User: The target is the pyrroloquinoline quinone biosynthesis peptide chaperone PqqD: MNPALSEDGILVLPPWVRLRFDPVRGRHVLLAPERVLFPCPTAVAILERLGEGRRFGDLVETLAAEFDAPREVIARDVRAMMEDLLAQDFLTLRPSETVDG

The starting nanobody, numbered sequentially, is: QVQLVESGGGLVQAGGSLRLSCAASRSDVFVDSMGWYRQAPGKQRELVADIARGRSTNYADSVKGRFTIARDNAKNTAYLQMNSLKPEDTAVYYCNAGVGFLEQTNLWGQGTQVTVSS

The predicted pose of the binder on its target:
Amino acid sequence: MNPALSEDGILVLPPWVRLRFDPVRGRHVLLAPERVLFPCPTAVAILERLGEGRRFGDLVETLAAEFDAPREVIARDVRAMMEDLLAQDFLTLRPSETVDG
Amino acid sequence: QVQLVESGGGLVQAGGSLRLSCAASRSDVFVDSMGWYRQAPGKQRELVADIARGRSTNYADSVKGRFTIARDNAKNTAYLQMNSLKPEDTAVYYCNAGVGFLEQTNLWGQGTQVTVSS
Repeated sequence: MNPALSEDGILVLPPWVRLRFDPVRGRHVLLAPERVLFPCPTAVAILERLGEGRRFGDLVETLAAEFDAPREVIARDVRAMMEDLLAQDFLTLRPSETVDG
Repeated sequence: QVQLVESGGGLVQAGGSLRLSCAASRSDVFVDSMGWYRQAPGKQRELVADIARGRSTNYADSVKGRFTIARDNAKNTAYLQMNSLKPEDTAVYYCNAGVGFLEQTNLWGQGTQVTVSS
């Protein structure tokens, strides 16, 4: 079974991916080498909260409070977006904070 | 496929109230903004009200104070409470929703007639 995005997964935009506002289109674009996505306003707000890395569970808690919505609904929706971005290499999981050298 | 299912229109006397509902046909899809536009005969379609996923609202000036939009994010459903209706509010009301995070599709309902008699 492939691991799903866990509560403890730390999500970050890789250094080759940029979220930019496109004044010609009047909307944000999510840019990677040779690819572009057009996130909706809510997706933009979510991506802006990632900073230098954000734990999935913490992100869900923040959004559930902000949207005044059940945590399960927020987690389902946000997980689907994040897994899609991970599969397309627009997002990466930072290595877990396990005991290592 | 996702469709918008509308209800709640009809004929009402001036000063009366109506409540419109709009539900996405699936609850397992992400719906960002939801709202209503209206179109009177011979006029262009105009925004009435919309509500973001985070529940911030936007209203046309002509309806502020009389109409209230709300949503239930668990059911992907929006409601428009229309109070103190005027004959000028007579129009076909169309639900509109943005569906999807990364390649958003705008969906439109079939429209519901609201008629306010003087």

Reply: All structures and binding outcomes here are computed predictions, not measurements.

User: What does the first step, Asp28Glu + Asp32Glu in the binder's CDR1, do?

Reply: The modelled interaction gets stronger, and both mutations are carried forward. Like the aspartate, Glu32 rests against target Cys40 and hydrogen-bonds to the side chain and backbone of target Thr42. It also reaches target Pro41, so its extra methylene may improve the fit. Binder residue 28 only grazes target Arg76, before and after.

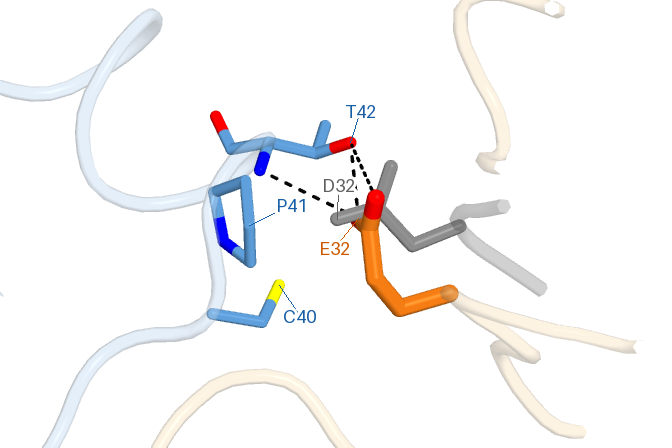
Asp32Glu beside target Cys40, Pro41 and Thr42, with the old side chain gray, the new one orange and target residues blue. These views use one predicted model apiece and draw its polar contacts as dashes; a bond that most other predictions lack is treated as absent in the text.

User: What about Glu32Gln + Leu102Tyr, in CDR1 and CDR3?

Reply: The pair is predicted to impair binding and is dropped. Neutral Gln32 loses the hydrogen bonds to target Thr42 and the contact with Pro41. Tyr102 gains a hydrogen bond to target Asp84 but gives up leucine's contact with target Pro39, while the backbone bond to target Phe38 passes to binder Glu103. Losing the carboxylate is a plausible cost, though either mutation could be responsible.

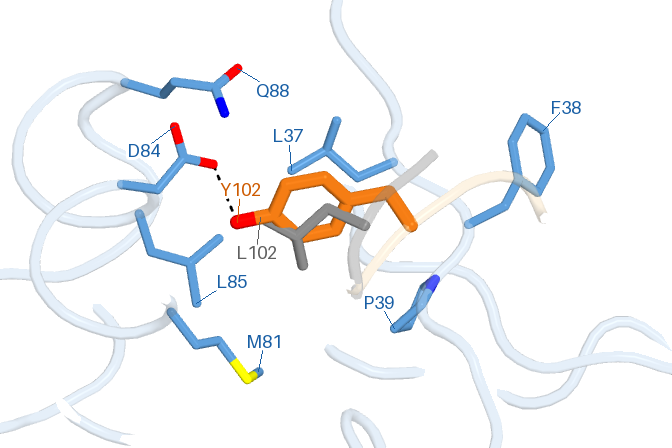
Leu102Tyr among target Leu37, Phe38, Pro39, Asp84 and Leu85.

User: How does Leu102Ile + Gln104Leu in CDR3 fare?

Reply: It is predicted to be very harmful. In the best design so far, Leu102 lies against target Leu37, Pro39, Asp84 and Leu85, and Gln104 touches target Cys40. The variant cannot be placed reliably, so contacts do not show whether the changed branching or the lost amide matters more.

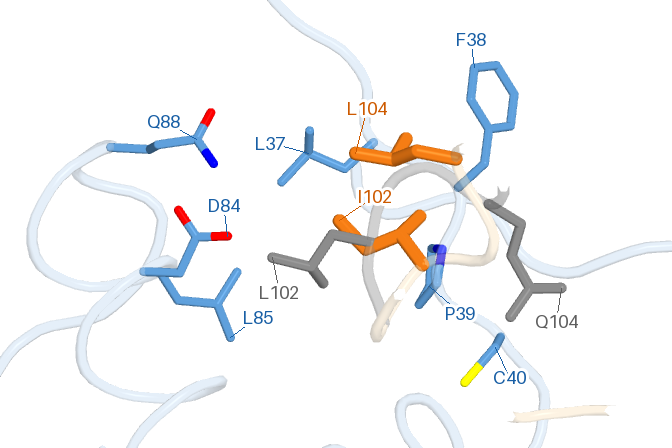
Leu102Ile + Gln104Leu laid onto the earlier design's pose, near target Leu37, Pro39, Cys40 and Leu85.

User: And Phe30Leu in CDR1?

Reply: The modelled interaction gets much weaker. The ring of Phe30 sits against target Thr42 and Asp77, and with leucine no dependable binding arrangement emerges. Leucine is still hydrophobic, which suggests that the ring's size and flat shape matter.

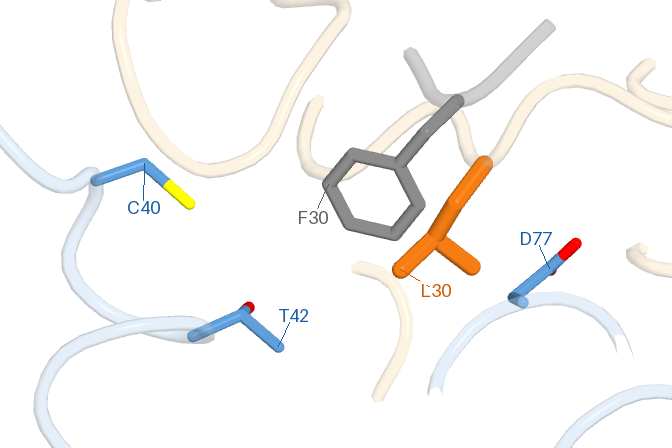
Phe30Leu near target Cys40, Thr42 and Asp77.

User: What happens with Glu32Asp?

Reply: This reversal is predicted to be deleterious. Glu32 contacts target Cys40, Pro41 and Thr42, whereas the aspartate variant's placement is uncertain. The charge is the same and binder Glu28 remains, so glutamate's longer reach appears useful in itself.

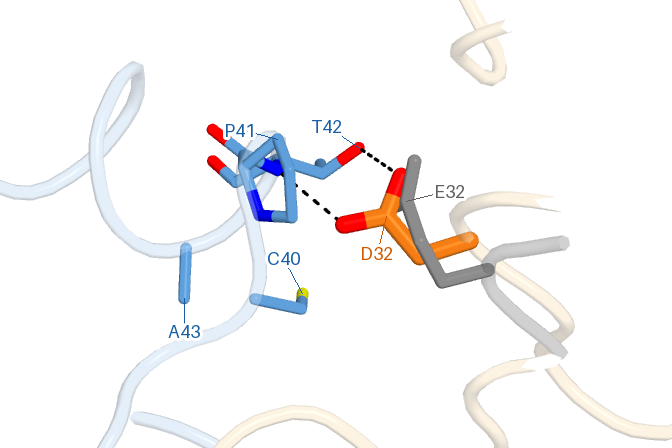
Glu32Asp beside target Cys40, Pro41, Thr42 and Ala43.

User: What does Phe101Leu + Leu102Met do in CDR3?

Reply: It is predicted to impair binding severely. Phe101 fits against target Ala43, Asp77 and Met81, and its backbone hydrogen-bonds to that of target Cys40. The variant has no trustworthy pose. Removing the ring while making its neighbor more flexible may loosen this largely nonpolar fit.

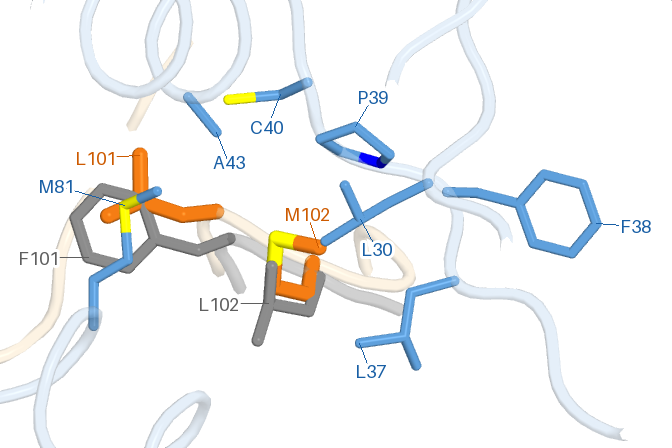
Phe101Leu + Leu102Met near target Leu37, Pro39, Cys40, Ala43 and Met81.

User: How about Phe30Lys + Glu32Val?

Reply: The modelled interaction gets far weaker, leaving no reliable structure to inspect. Lysine puts a flexible, charged chain where a ring meets target Thr42 and Asp77, and valine cannot supply glutamate's hydrogen bonds to target Thr42. Both losses may contribute.

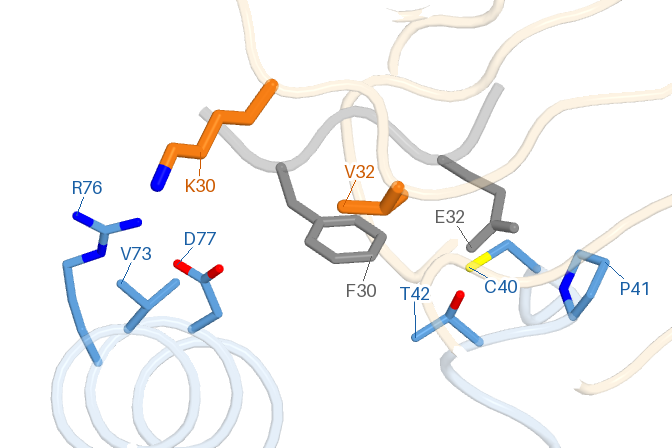
Phe30Lys + Glu32Val near target Cys40, Pro41, Thr42 and Asp77.

User: What is the effect of Phe101His?

Reply: It is predicted to be harmful. His101 keeps the backbone bond to target Cys40 and the contact with Met81, and adds a hydrogen bond to target Asp84. However, it leaves target Ala43 and Asp77, and binder Leu102 loses touch with target Asp84. The new polar bond apparently does not repay the lost packing of the larger, more hydrophobic ring.

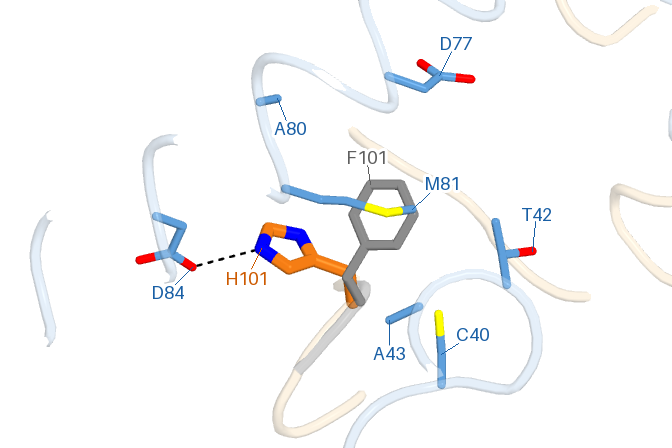
Phe101His among target Cys40, Ala43, Asp77, Met81 and Asp84.

User: And Glu32Tyr + Phe101Glu?

Reply: This step is predicted to be strongly deleterious, and its contacts cannot be assigned with confidence. Tyrosine may be too bulky for glutamate's place at target Thr42. Glu101 would bring a negative charge close to target Asp77 and nonpolar Met81, probably a poor setting for it.

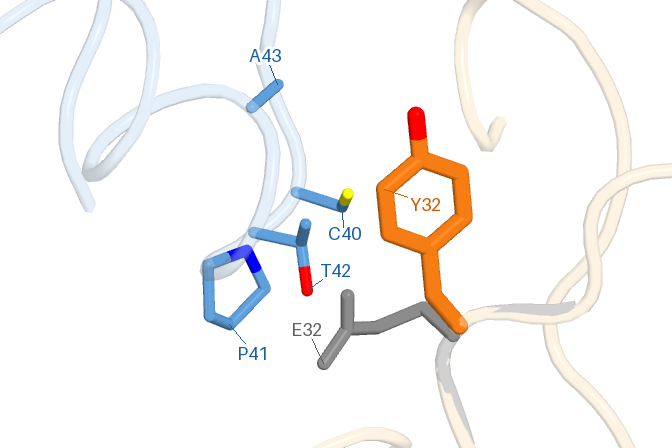
Glu32Tyr laid onto the earlier design's pose, beside target Cys40, Pro41 and Thr42.

User: What about Phe30Tyr?

Reply: The modelled interaction gets much weaker. Tyrosine adds just a hydroxyl to the ring that meets target Thr42 and Asp77, yet the binder no longer has a well-defined placement. There may be no room for that group, or no partner to make up for the water it would shed.

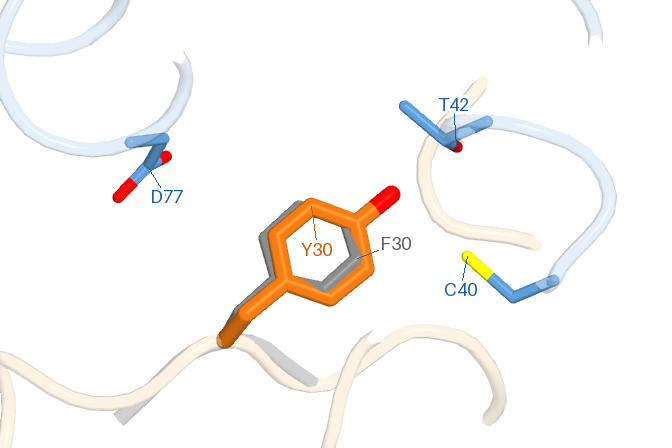
Phe30Tyr laid onto the earlier design's pose, near target Cys40, Thr42 and Asp77.

User: How does Arg53Phe in CDR2 fare?

Reply: It is predicted to improve binding greatly and becomes the best design so far. Arg53 forms a salt bridge with target Asp77 but also sits near the like charge of target Arg76. Phe53 instead nestles against target Phe67 and Ile74. Elsewhere, binder Arg55 gains a hydrogen bond to the backbone of target Phe67, and binder Gln104 gains bonds to target Arg27 and the Phe38 backbone. Hydrophobic packing and relief from repulsion probably outweigh the lost salt bridge.

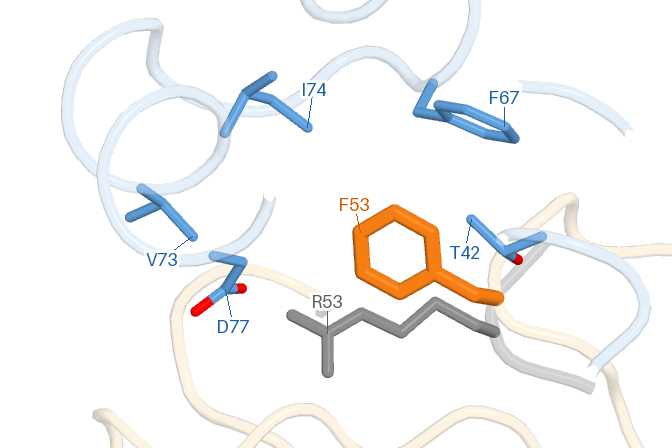
Arg53Phe among target Phe67, Val73, Ile74 and Asp77.

User: What does Glu28Ser + Glu32Pro do?

Reply: The pair is predicted to be very harmful. In the best design so far, Glu28 leans on target Arg76 and Glu32 still hydrogen-bonds to target Thr42. The variant's geometry is uncertain, but serine is short and uncharged, while proline lacks the carboxylate and may distort CDR1.

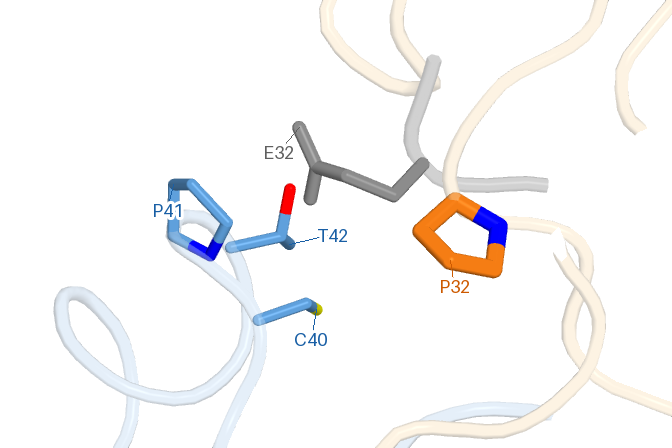
Glu32Pro beside target Cys40, Pro41 and Thr42.

User: And Gly100Gln in CDR3?

Reply: The modelled interaction gets weaker. Either residue only brushes target Cys40. Binder Phe101 gains contact with target Ile46, while binder Arg55 loses its bond to the target Phe67 backbone. These shifts do not clearly explain the result; glycine may allow a loop shape that glutamine disfavors.

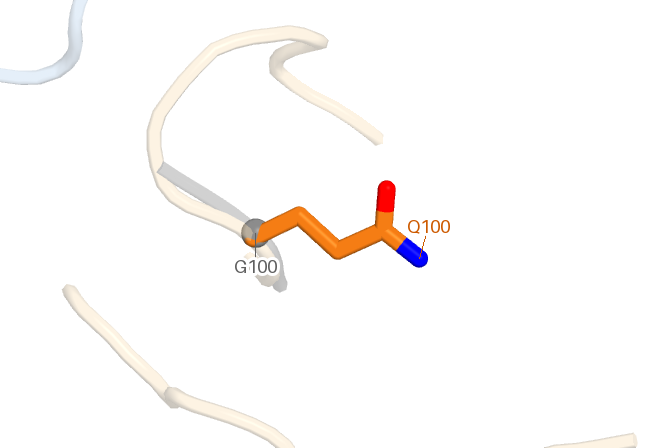
Gly100Gln, with no target residue close enough to be drawn.

User: What happens with Gly100Leu + Phe101Tyr?

Reply: Together they are predicted to impair binding sharply, and no credible pose results. Leucine may restrict the loop, while tyrosine adds a polar group to the ring facing target Ala43, Asp77 and Met81. Their effects cannot be separated here.

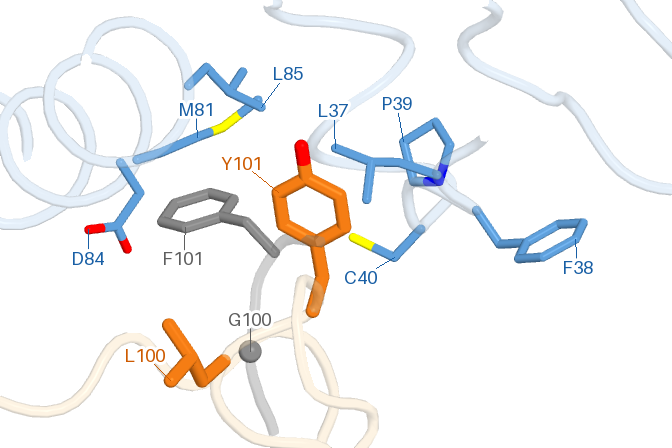
Gly100Leu + Phe101Tyr near target Pro39, Cys40, Met81 and Asp84.

User: How about Glu28Leu + Phe30Met?

Reply: The modelled interaction gets far weaker. Leu28 merely skims target Arg76 and Asp77, and lacks glutamate's charge to complement the arginine. Met30 keeps the ring's contact with target Asp77 but not with Thr42. The hydrogen bonds that binder Arg55 and Gln104 gained with Arg53Phe also vanish, suggesting that CDR1 helps seat the other loops.

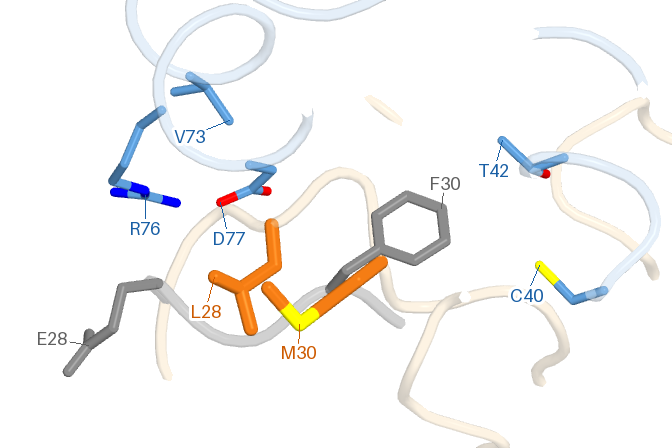
Glu28Leu + Phe30Met near target Thr42, Arg76 and Asp77.

User: What is the effect of Gly98Asn + Leu102Ile in CDR3?

Reply: It is predicted to be beneficial, and both mutations join the best design so far. Ile102 keeps leucine's contacts with target Pro39, Met81 and Leu85 and trades charged Asp84 for nonpolar Leu37, plausibly a better neighbor. Binder Phe101 also reaches target Ile46. Residue 98 makes no consistent target contact in either form, but it could shape the loop, so neither mutation alone gets the credit. The result casts suspicion on Gln104Leu in the earlier pairing with Leu102Ile, although the surrounding sequence differs.

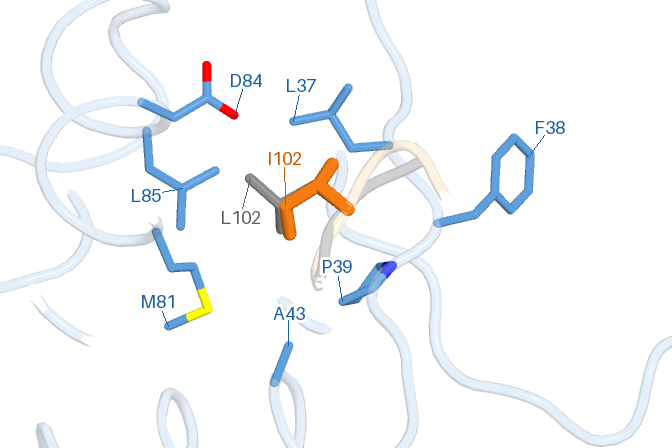
Leu102Ile among target Leu37, Pro39, Met81, Asp84 and Leu85.

User: And Phe30Asn + Phe101Gly?

Reply: This step is predicted to be highly deleterious. It removes rings that together cover target Thr42, Ala43, Ile46, Asp77 and Met81. The variant cannot be positioned reliably, and a small amide and a glycine presumably leave much of that surface uncovered.

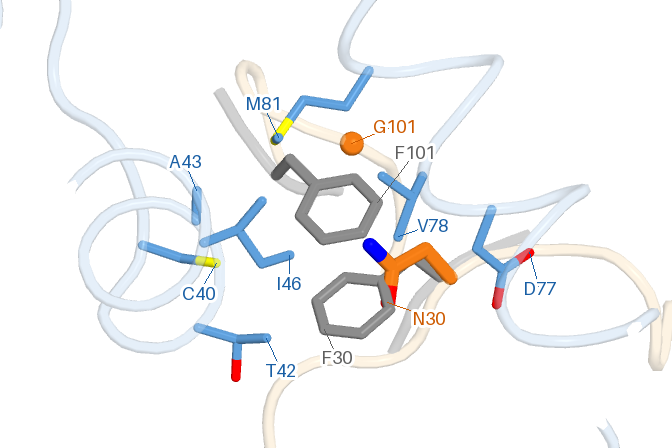
Phe30Asn + Phe101Gly laid onto the earlier design's pose, near target Thr42, Ala43, Ile46, Asp77 and Met81.

User: What does Glu32Met + Arg55Lys do?

Reply: The modelled interaction gets much weaker. Met32 still touches target Cys40 and Pro41 but makes no hydrogen bonds to Thr42. In CDR2, Arg55 forms a salt bridge with target Asp68 and bonds to the target Phe67 backbone, whereas Lys55 hardly reaches Asp68. Similar size or charge seems insufficient when the hydrogen-bonding groups change, though each mutation's share is unknown.

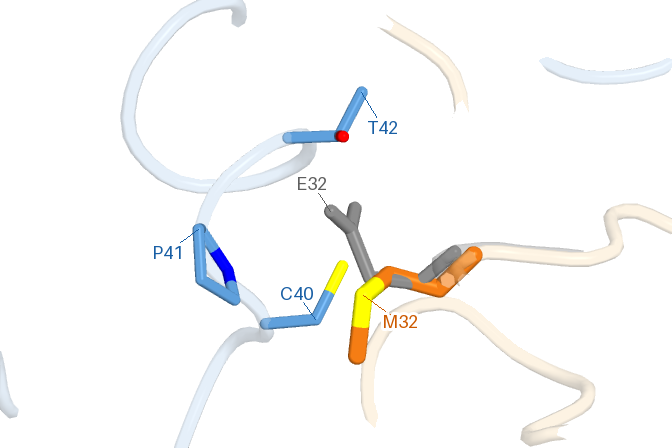
Glu32Met beside target Cys40, Pro41 and Thr42.

User: How does Phe53Met + Arg55Tyr fare?

Reply: It is predicted to impair binding. Met53 keeps contact with target Phe67 but loses Ile74. Tyr55 retains the hydrogen bond to the target Phe67 backbone and lies against that residue and Asp68, but cannot form the salt bridge. A new bond from binder Asn73 to the same backbone apparently does not offset these losses.

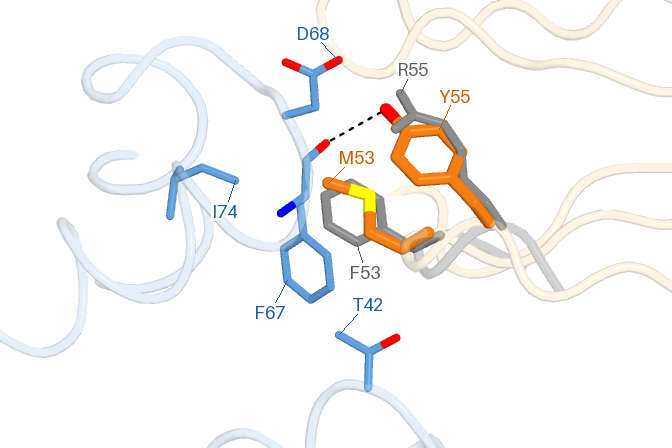
Phe53Met + Arg55Tyr near target Phe67, Asp68 and Ile74.

User: Which design is best overall?

Reply: The one carrying Asp28Glu + Asp32Glu + Arg53Phe + Gly98Asn + Leu102Ile. Its modelled interaction is far stronger than the starting design's, and its interface is predicted with confidence.

Its sequence is: QVQLVESGGGLVQAGGSLRLSCAASRSEVFVESMGWYRQAPGKQRELVADIAFGRSTNYADSVKGRFTIARDNAKNTAYLQMNSLKPEDTAVYYCNANVGFIEQTNLWGQGTQVTVSS

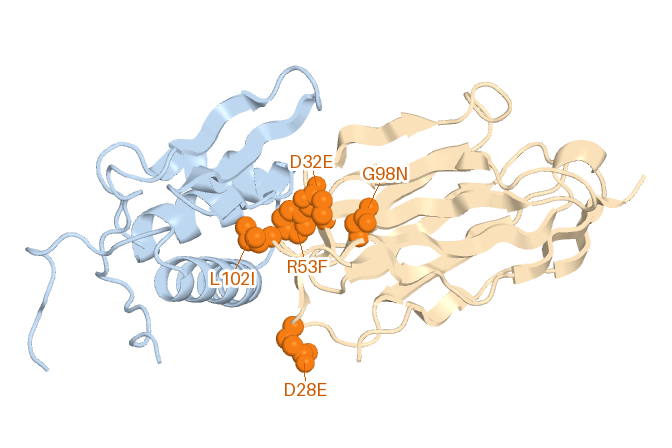
The whole final complex, with the target pale blue, the binder pale orange and side chains that differ from the start as orange spheres.

User: What does this target want from a binder?

Reply: The predictions favor closely fitted hydrophobic side chains on all three binder loops: Phe30 against target Thr42 and Asp77, Phe53 against target Phe67 and Ile74, and Phe101 against target Ala43, Ile46, Asp77 and Met81. A branched aliphatic residue at binder position 102 suits the target patch of Leu37, Pro39, Met81 and Leu85, with isoleucine favored in the company of binder Asn98.

They also favor specific polar partners: binder Glu32 for target Thr42, binder Arg55 for target Asp68 and the Phe67 backbone, and probably binder Gln104 for the target Phe38 backbone. Support for the latter two comes only from paired mutations.

On the binder, the predictions argue against shrinking Phe30 or Phe101 or making them more polar, shortening or neutralizing Glu32, adding bulk at Gly100, and placing arginine at position 53 beside target Arg76.